The starting design is a 124-residue nanobody (VHH) against the membrane-bound lysozyme inhibitor of c-type lysozyme from Lysobacter.

Starting design: EVQLVESGGGLVQPGGSLRLSCAASGFSLDDNAIIGWVRRAPGKGEELVARLVIRFSYTSYADSVKGRFTISADISKNTAYLQMNSLRVEDTAVYYCARRDVGLHGRVRPVAYWGQGTLVTVSS

Target: MSTSVRLAALLSATIVLSACGAPEVPERMPFAEPGVEFEITPVDRNCTPDGAYVARVSWEVPQSMGSKIEVQVGADERKVFTRSNEAVGSEETGQWTSAGMVFVLTERDSGMVLAAKQAGPGNCGG

Co-folded model of the target and the binder:
């Protein structure tokens, strides 16, 4: 038999300025839920002098996790790169992808993080 | 009409700091911009020292300046910045602000815009 504990409500006048809580990316990267595939692959050997490249971002999500996905980019404030209703799909970036950029695959309705990884170096053939 | 104007260069002692500004006019700094700071030291080629992908707030730095330089932008002032700390004699160069437009997907424009440069001299 478990005993219920009543929680006293504490009122705080503190303004919550950071209430748009995208879930934190797991500390261990790369991360993926079982059965999720998430890849960031250079589409060619063309890079800017600083190593920026066009990548193909591809995903495959088990049907049990839904098909409404969103790919986000960013470390501390993530922004939407693409949305899709396809459980299997891909999308090319512009020539802005570079090593170390964090890509996050989420289920759009719940906000659940399905996968996260950093882009690798471009395949810069010179 | 379309301009990038650098300012904030000058003479500074080793270990000192400077903040360079890059004011844009004739266009807005927006999510389609990638801002770079490029330097050219006497007798050397161009080196990209810092880059900012505005859409994603992503920064990257040359190894030679990592930990010492910080790139940023204030979109409301249409201005990009390079904060340079712990300056060394080898940081002496003309610093150029550059902008490249890039779309979220695919290429939008291959055109780069450059300022005229601002001289930074690090000397005791």
């Amino acid at each position: 038999m478990s005993t219920s504990v009543r929680l006293a409500a504490l009122l705080s006048a503190t303004i919550v300025l950071s209430a748009c809580g995208a879930p934190e990316v797991p500390e261990r990267m790369p991360f993926a839920e079982p059965g999720v595939e998430f890849e960031i692959t250079p589409v060619d050997r063309n890079c800017t002098p600083d190593g920026a490249y066009v990548a193909r971002v591809s995903w495959e999500v088990p049907q049990s996790m839904g098909s409404k996905i969103e790919v986000q980019v960013g470390a501390d404030e993530r922004k939407v790169f693409t949305r899709s209703n396809e459980a299997v799909g891909s999308e090319e970036t512009g020539q802005w992808t570079s090593a170390g950029m964090v890509f996050v695959l989420t289920e759009r309705d719940s906000g659940m993080v399905l996968a996260a990884k950093q882009a690798g170096p471009g395949n810069c053939g010179g | 009409e379309v301009q990038l104007v650098e300012s904030g260069g000058g003479l500074v002692q080793p270990g000192g700091s400077l903040r360079l500004s890059c004011a844009a006019s004739g266009f807005s700094l927006d999510d389609n911009a990638i801002i770079g700071w490029v330097r050219r030291a006497p007798g050397k080629g161009e080196e990209l020292v810092a880059r900012l992908v505005i859409r994603f707030s992503y920064t990257s730095y040359a190894d030679s300046v990592k930990g010492r330089f910080t790139i940023s932008a204030d979109i409301s002032k249409n201005t990009a910045y390079l904060q340079m700390n712990s300056l060394r004699v080898e940081d002496t160069a003309v610093y150029y602000c550059a902008r490249r437009d890039v779309g979220l997907h695919g290429r939008v424009r291959p055109v780069a815009y450059w300022g005229q440069g601002t001289l930074v001299t690090v000397s005791s």

The structures and binding outcomes described here all come from computational prediction, and none has been measured. Numbering runs sequentially along each chain rather than following an antibody scheme, and residues belong to the binder unless marked as the target's.

The nanobody sits over target Trp96, surrounding it with Ile34 from CDR1, Phe56 from CDR2, and Val102 and Leu104 from CDR3. Elsewhere in CDR2, Arg51 forms a salt bridge with target Asp50, and Tyr58 rests on target Gly100 and Met101. CDR3 runs alongside target residues 91 to 96, making several backbone hydrogen bonds. Each step mutates the baseline, meaning the best design so far, and is compared with it.

## Step 1: positions 55, 104 and 105

Arg55→Ser/Leu104→Ile/His105→Tyr scores far below the baseline. Originally, the Arg55 backbone hydrogen-bonds to target Lys79, Leu104 lies against target Phe81 and Trp96, and His105 hydrogen-bonds to target Glu91 and the backbone of target Glu92. The variant cannot be placed reliably. Reshaping two adjacent CDR3 side chains may spoil their fit, though no mutation can be singled out.

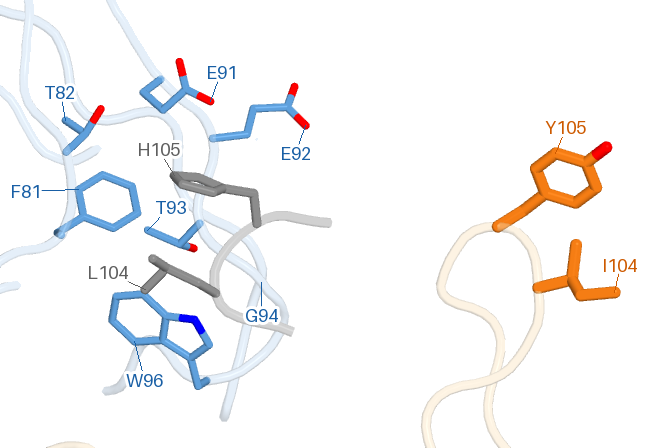
Leu104→Ile/His105→Tyr overlaid on the earlier pose, with old side chains gray, new ones orange, and target residues, including Phe81, Glu91 and Trp96, blue. These views use one predicted model apiece and draw its polar contacts as dashes; the text counts only contacts that most of the models share.

## Step 2: position 58

Tyr58→Gly scores far below the baseline. Glycine removes the whole ring that covers target Gly100 and Met101, and no dependable binding mode remains. This suggests that the ring helps anchor CDR2.

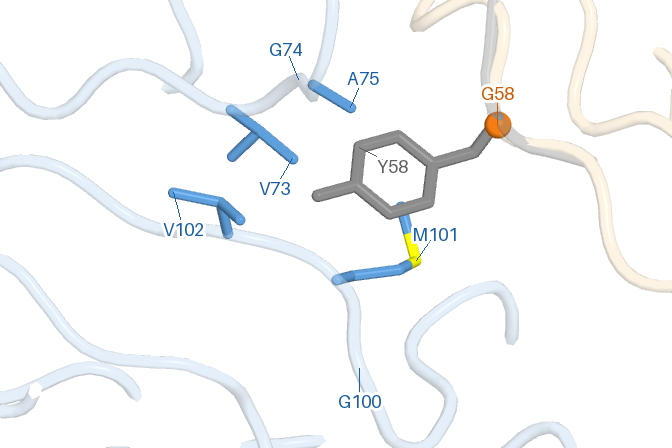
Tyr58→Gly beside target Val73, Gly100 and Met101.

## Step 3: positions 56, 58 and 100

With Phe56→Val/Tyr58→Val/Arg100→Thr, the design scores far below the baseline. Phe56 ordinarily spans target Val73, Lys79 and Trp96, Tyr58 covers target Met101, and Arg100 reaches target Thr48 and Gln95. The short, branched replacements probably lack that reach, but the variant's placement is too uncertain to confirm it.

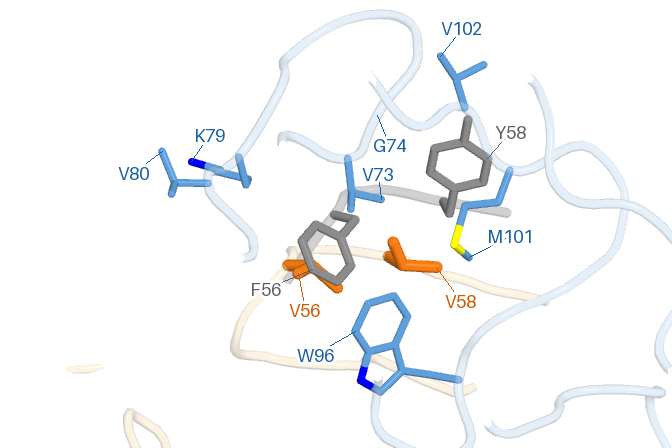
Phe56→Val/Tyr58→Val near target Val73, Lys79, Trp96 and Met101.

## Step 4: position 58

The Tyr58→Arg variant scores far below the baseline and has no convincing pose. Size alone seems insufficient here: a flexible, charged chain is probably a poor substitute for a flat ring against target Gly100 and Met101.

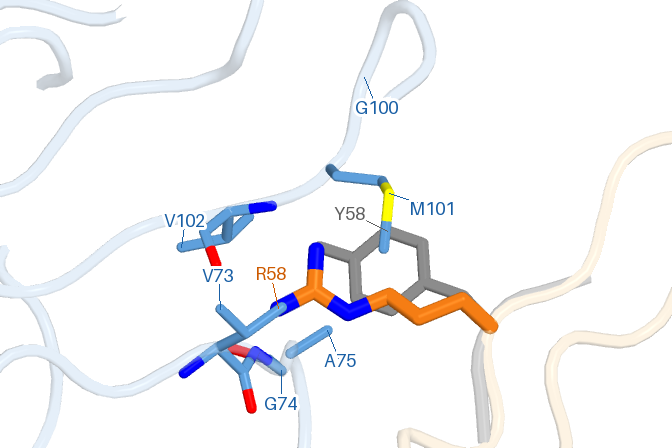
Tyr58→Arg overlaid on the earlier pose, by target Gly100 and Met101.

## Step 5: position 58

Tyr58→Phe scores above the baseline and is carried forward. The ring keeps its contacts with target Gly100 and Met101 and adds target Ser98, while Val53 now meets target Met101. Only the hydroxyl is removed, so this patch appears to favor a purely nonpolar ring.

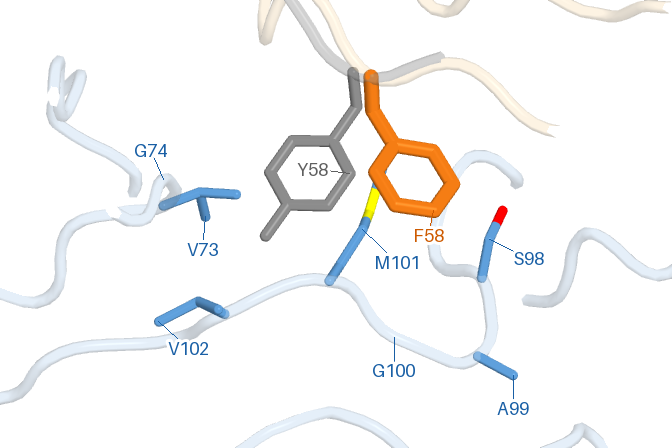
Tyr58→Phe with target Ser98, Gly100 and Met101.

## Step 6: positions 55, 100 and 106

Arg55→Ala/Arg100→Asn/Gly106→Arg scores far below the new baseline. In that baseline, Arg100 forms a salt bridge with target Asp50, and Gly106 skims target residues 92 to 95. No trustworthy pose emerges for the variant. Lost charge pairing and crowding at 106 are both plausible causes, and the effect of Ala55 cannot be separated.

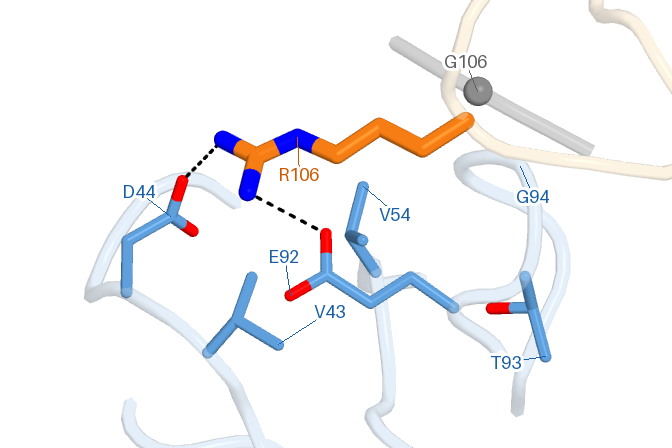
Gly106→Arg near target Glu92, Thr93 and Gly94.

## Step 7: position 56

On its own, Phe56→Glu scores far below the baseline. The ring lying against target Val73, Lys79 and Trp96 gives way to a carboxylate, and the docking becomes uncertain. Glutamate could in principle pair with the lysine, but burying a charge beside valine and tryptophan probably costs more.

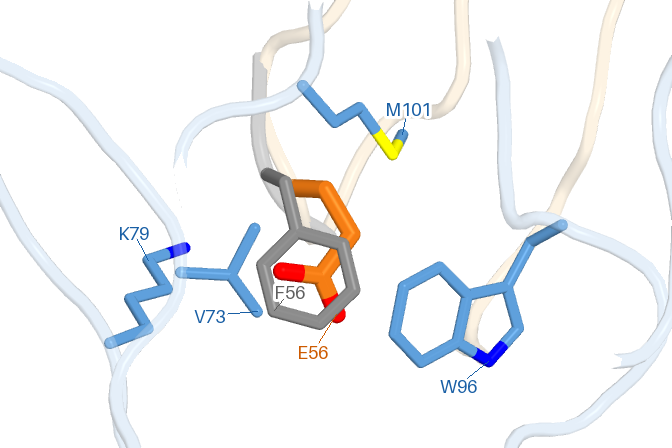
Phe56→Glu overlaid on the earlier pose, among target Val73, Lys79 and Trp96.

## Step 8: positions 51, 104 and 105

The combination Arg51→Ser/Leu104→Ile/His105→Tyr scores far below the baseline, with no reliable placement. Serine cannot reproduce the salt bridge from Arg51 to target Asp50. The two CDR3 mutations also appear in step 1, which casts suspicion on them without isolating either.

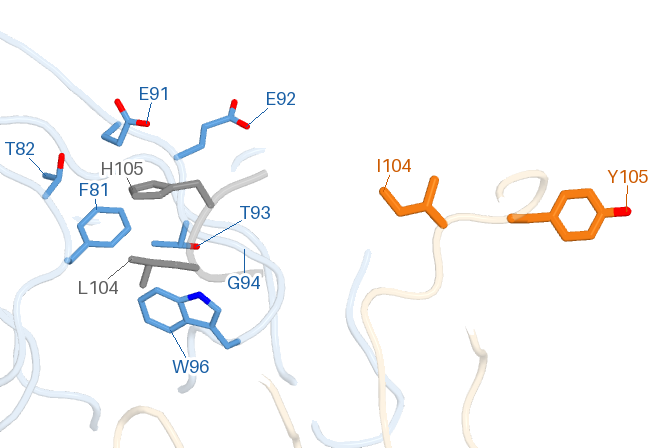
Leu104→Ile/His105→Tyr overlaid on the earlier pose, near target Phe81, Glu91 and Trp96.

## Step 9: position 58

Phe58→Ser scores far below the baseline. Where the ring covers target Ser98, Gly100 and Met101, serine only grazes the methionine. The nanobody shifts, and Phe56 takes up contact with target Met101 as Val53 loses it. Together with the glycine and arginine results, this points to a need for an aromatic ring at 58.

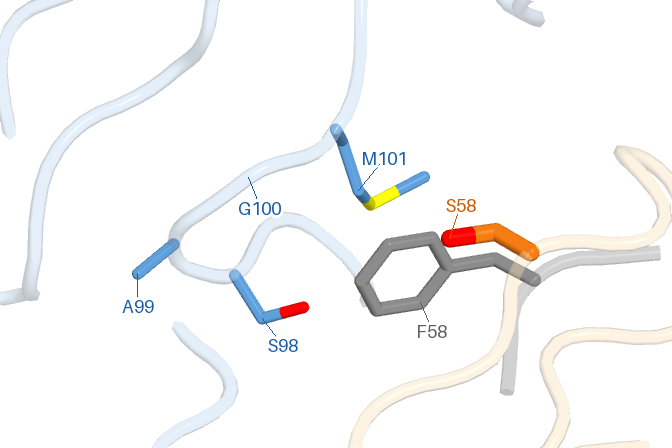
Phe58→Ser beside target Ser98, Gly100 and Met101.

## Step 10: positions 51, 104 and 105

Combining Arg51→Leu/Leu104→Tyr/His105→Thr gives a design that scores far below the baseline. It removes a charge facing target Asp50, adds bulk beside target Phe81 and Trp96, and shortens the side chain that bonds to target Glu91. Any of these could matter, and the pose is too doubtful to distinguish them.

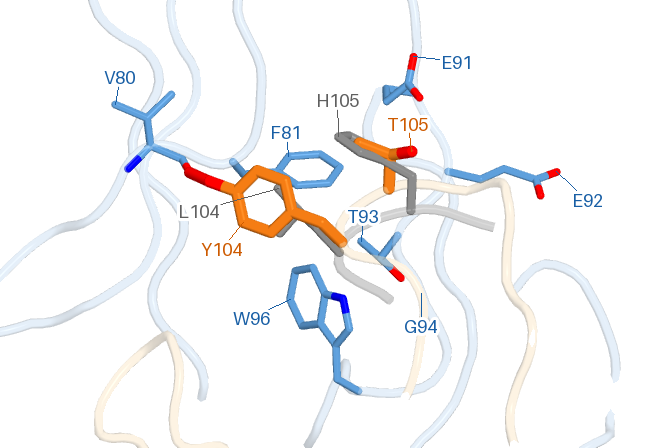
Leu104→Tyr/His105→Thr with target Phe81, Glu91 and Trp96.

## Step 11: position 101

Asp101→Glu scores about level with the baseline and is not kept. Neither residue makes lasting contact with the target, so a slightly longer side chain of the same charge plausibly changes little.

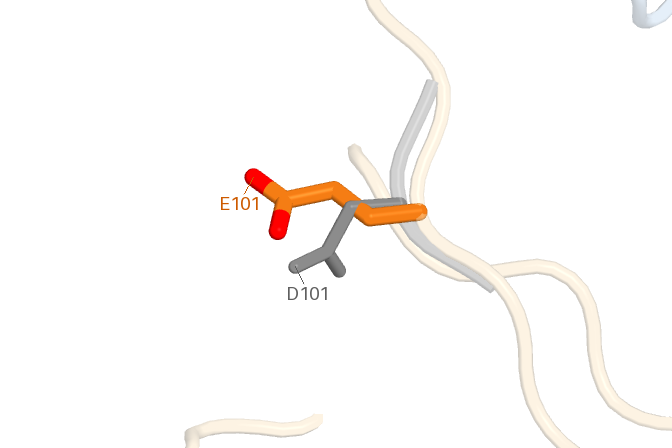
Asp101→Glu, with no target residue close enough to draw.

## Step 12: position 31

With Asp31→Tyr, the nanobody scores far below the baseline. Asp31 only brushes target Lys79, and tyrosine finds no stable contact. The Arg55 backbone loses its hydrogen bond to that lysine, although Phe56 gains contact with target Met101. The aspartate may help position the lysine electrostatically, but the contacts do not fully explain so large a drop.

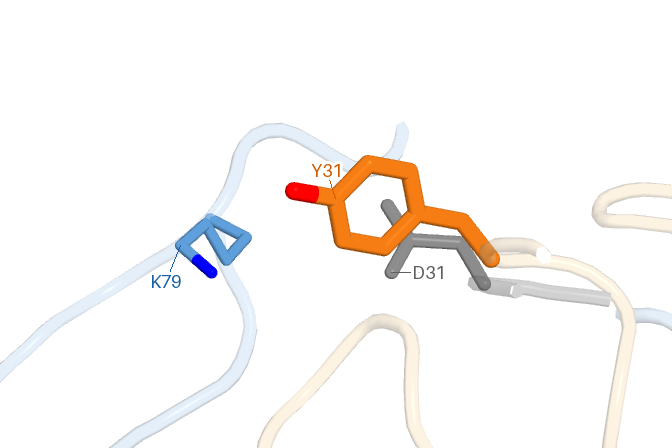
Asp31→Tyr near target Lys79.

## Step 13: positions 53, 55 and 105

Val53→Asn/Arg55→Ile/His105→Phe scores far below the baseline and yields no credible pose. Asparagine puts a polar group where valine meets target Met101, and phenylalanine cannot make histidine's side-chain hydrogen bonds, including the one to target Glu91. Either could contribute, as could the mutation at 55.

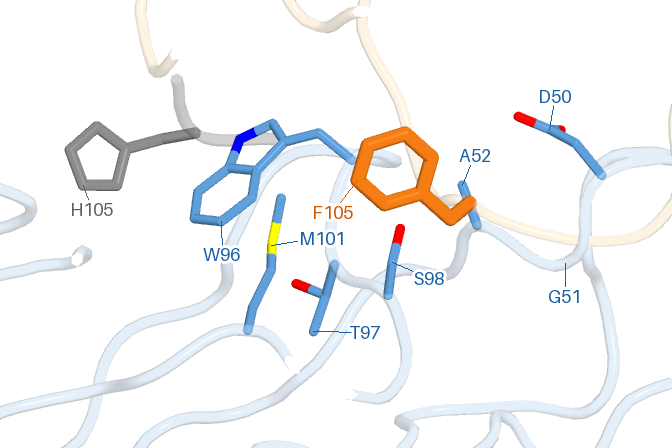
His105→Phe overlaid on the earlier pose, with target Asp50, Trp96 and Ser98.

## Step 14: positions 53, 103 and 108

Val53→Leu/Gly103→Thr/Val108→Arg scores above the baseline, and all three mutations are carried forward. Leu53 retains contact with target Met101 and also reaches target Trp96. Thr103 preserves the backbone hydrogen bond to that tryptophan, while Arg108 lightly touches target Gln95 where valine had no steady partner. Fuller hydrophobic packing at 53 is a reasonable explanation, but the gain belongs to the set.

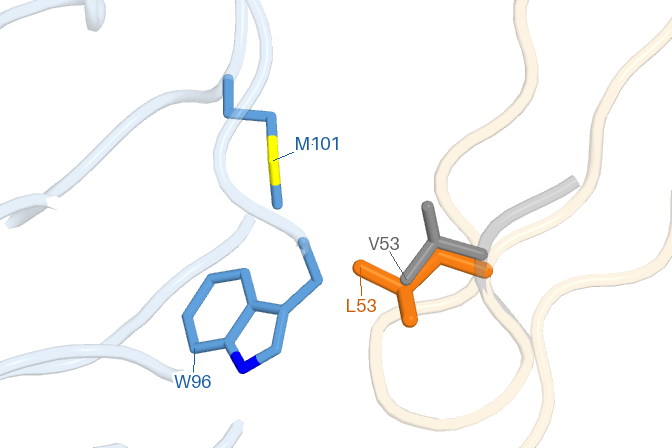
Val53→Leu beside target Trp96 and Met101.

## Step 15: position 100

Taken alone, Arg100→Asn scores below the baseline. Arginine lies along target Thr48 and pairs with target Asp50, whereas the shorter, neutral asparagine holds no target contact. Length and positive charge both seem useful here.

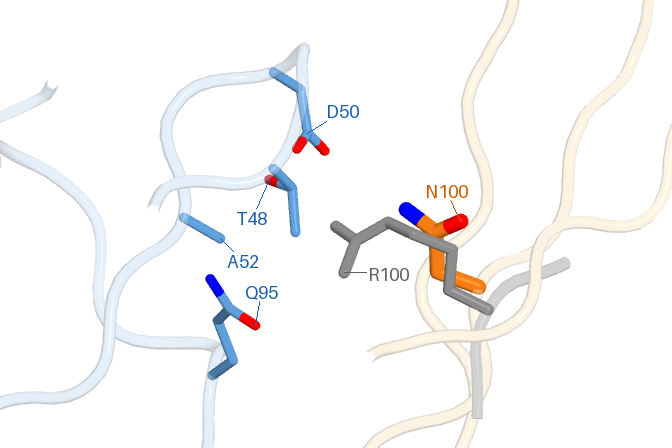
Arg100→Asn near target Thr48, Asp50 and Gln95.

## Step 16: positions 51, 55 and 108

The Arg51→Met/Arg55→Thr/Arg108→Gly variant scores far below the baseline. Met51 loses the salt bridge to target Asp50 and the hydrogen bond to target Ser98. Thr55 keeps the backbone bond to target Lys79, and position 108 remains marginal. New hydrogen bonds from Arg100 and His105 do not compensate, nor does separating Arg107 from the like-charged target Arg56. The loss at 51 is the likeliest cause, though it is not tested alone.

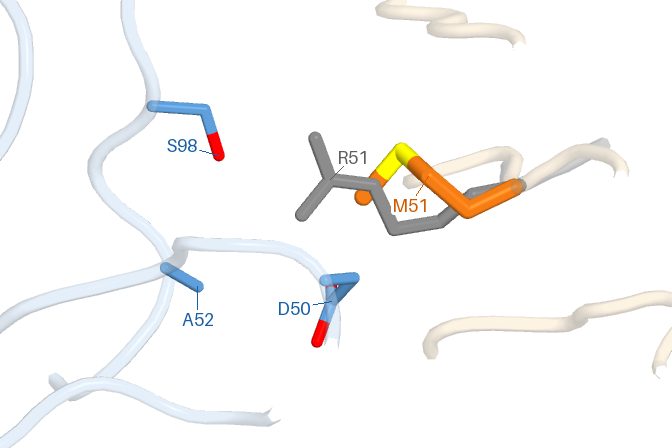
Arg51→Met beside target Asp50 and Ser98.

## Step 17: position 110

Pro110→Gly scores above the baseline and is kept. Proline makes only glancing contact with target Thr48 and Gln95, and glycine makes none consistently, but Arg100 gains a hydrogen bond to the backbone of target Gln95. The benefit may be indirect, with a more flexible backbone letting CDR3 settle.

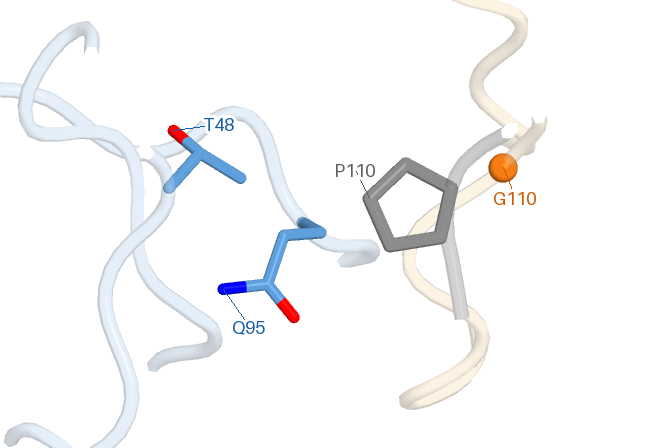
Pro110→Gly near target Thr48 and Gln95.

## Step 18: position 104

Leu104→Tyr scores far below the baseline. Tyrosine keeps the position's backbone bonds and adds hydrogen bonds to the backbone of target Val80 and Phe81, but no longer nestles against target Trp96. Val102 and Thr103 also lose their contacts with that tryptophan, and Arg100 loses its salt bridge. The larger side chain appears to disturb the loop more than its new bonds can repay.

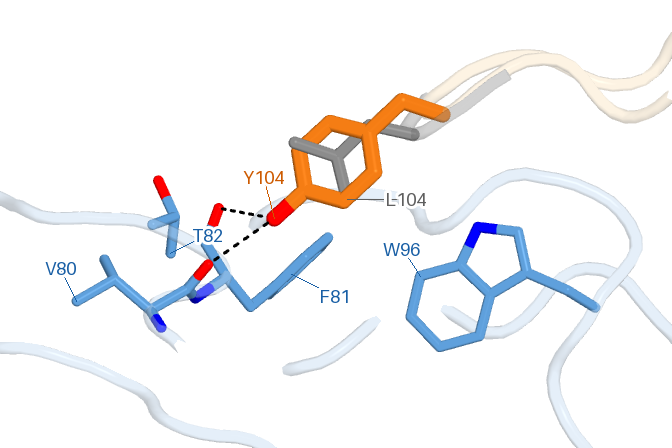
Leu104→Tyr with target Val80, Phe81 and Trp96.

## The final design and what the target favors

The best design comes from step 17 and scores far above the start. It carries Val53→Leu/Tyr58→Phe/Gly103→Thr/Val108→Arg/Pro110→Gly.

Final design: EVQLVESGGGLVQPGGSLRLSCAASGFSLDDNAIIGWVRRAPGKGEELVARLLIRFSFTSYADSVKGRFTISADISKNTAYLQMNSLRVEDTAVYYCARRDVTLHGRRRGVAYWGQGTLVTVSS

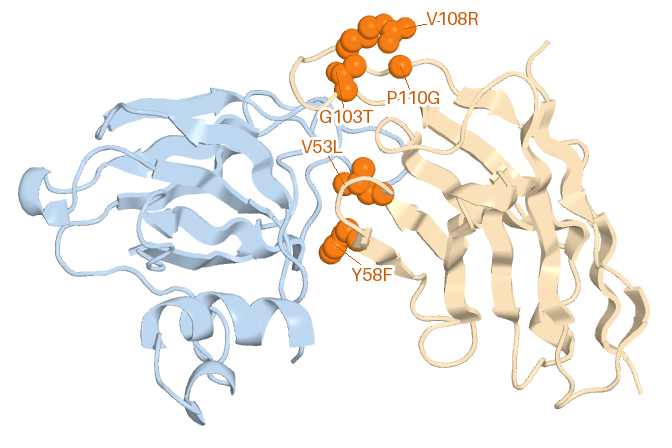
The final complex, with the target pale blue, the binder pale orange, and side chains that differ from the start as orange spheres.

The predictions favor a close hydrophobic cover over target Trp96 and Met101, supplied by Ile34, Leu53, Phe56, Phe58, Val102 and Leu104. Position 58 has the clearest preference: an aromatic ring, with phenylalanine ahead of tyrosine. Single mutations also support phenylalanine at 56 and leucine at 104.

Around this core, the favored designs place Arg51 and Arg100 against target Asp50 and keep Asp31 near target Lys79. CDR3 bonds through its backbone to target Thr93, Gly94 and Trp96, while His105 bonds to target Glu91 and Arg107 pairs with target Glu92. The case for Arg51, His105 and Gly106 rests on contacts and combined mutations, so it is less certain. At 110, glycine is favored over proline.

For predicted binding, the changes to avoid are small or charged residues at 58, an acid at 56, tyrosine at 31 or 104, and removal of the arginines facing target Asp50. Extra hydrogen bonds appear to be a poor trade when they cost packing on target Trp96.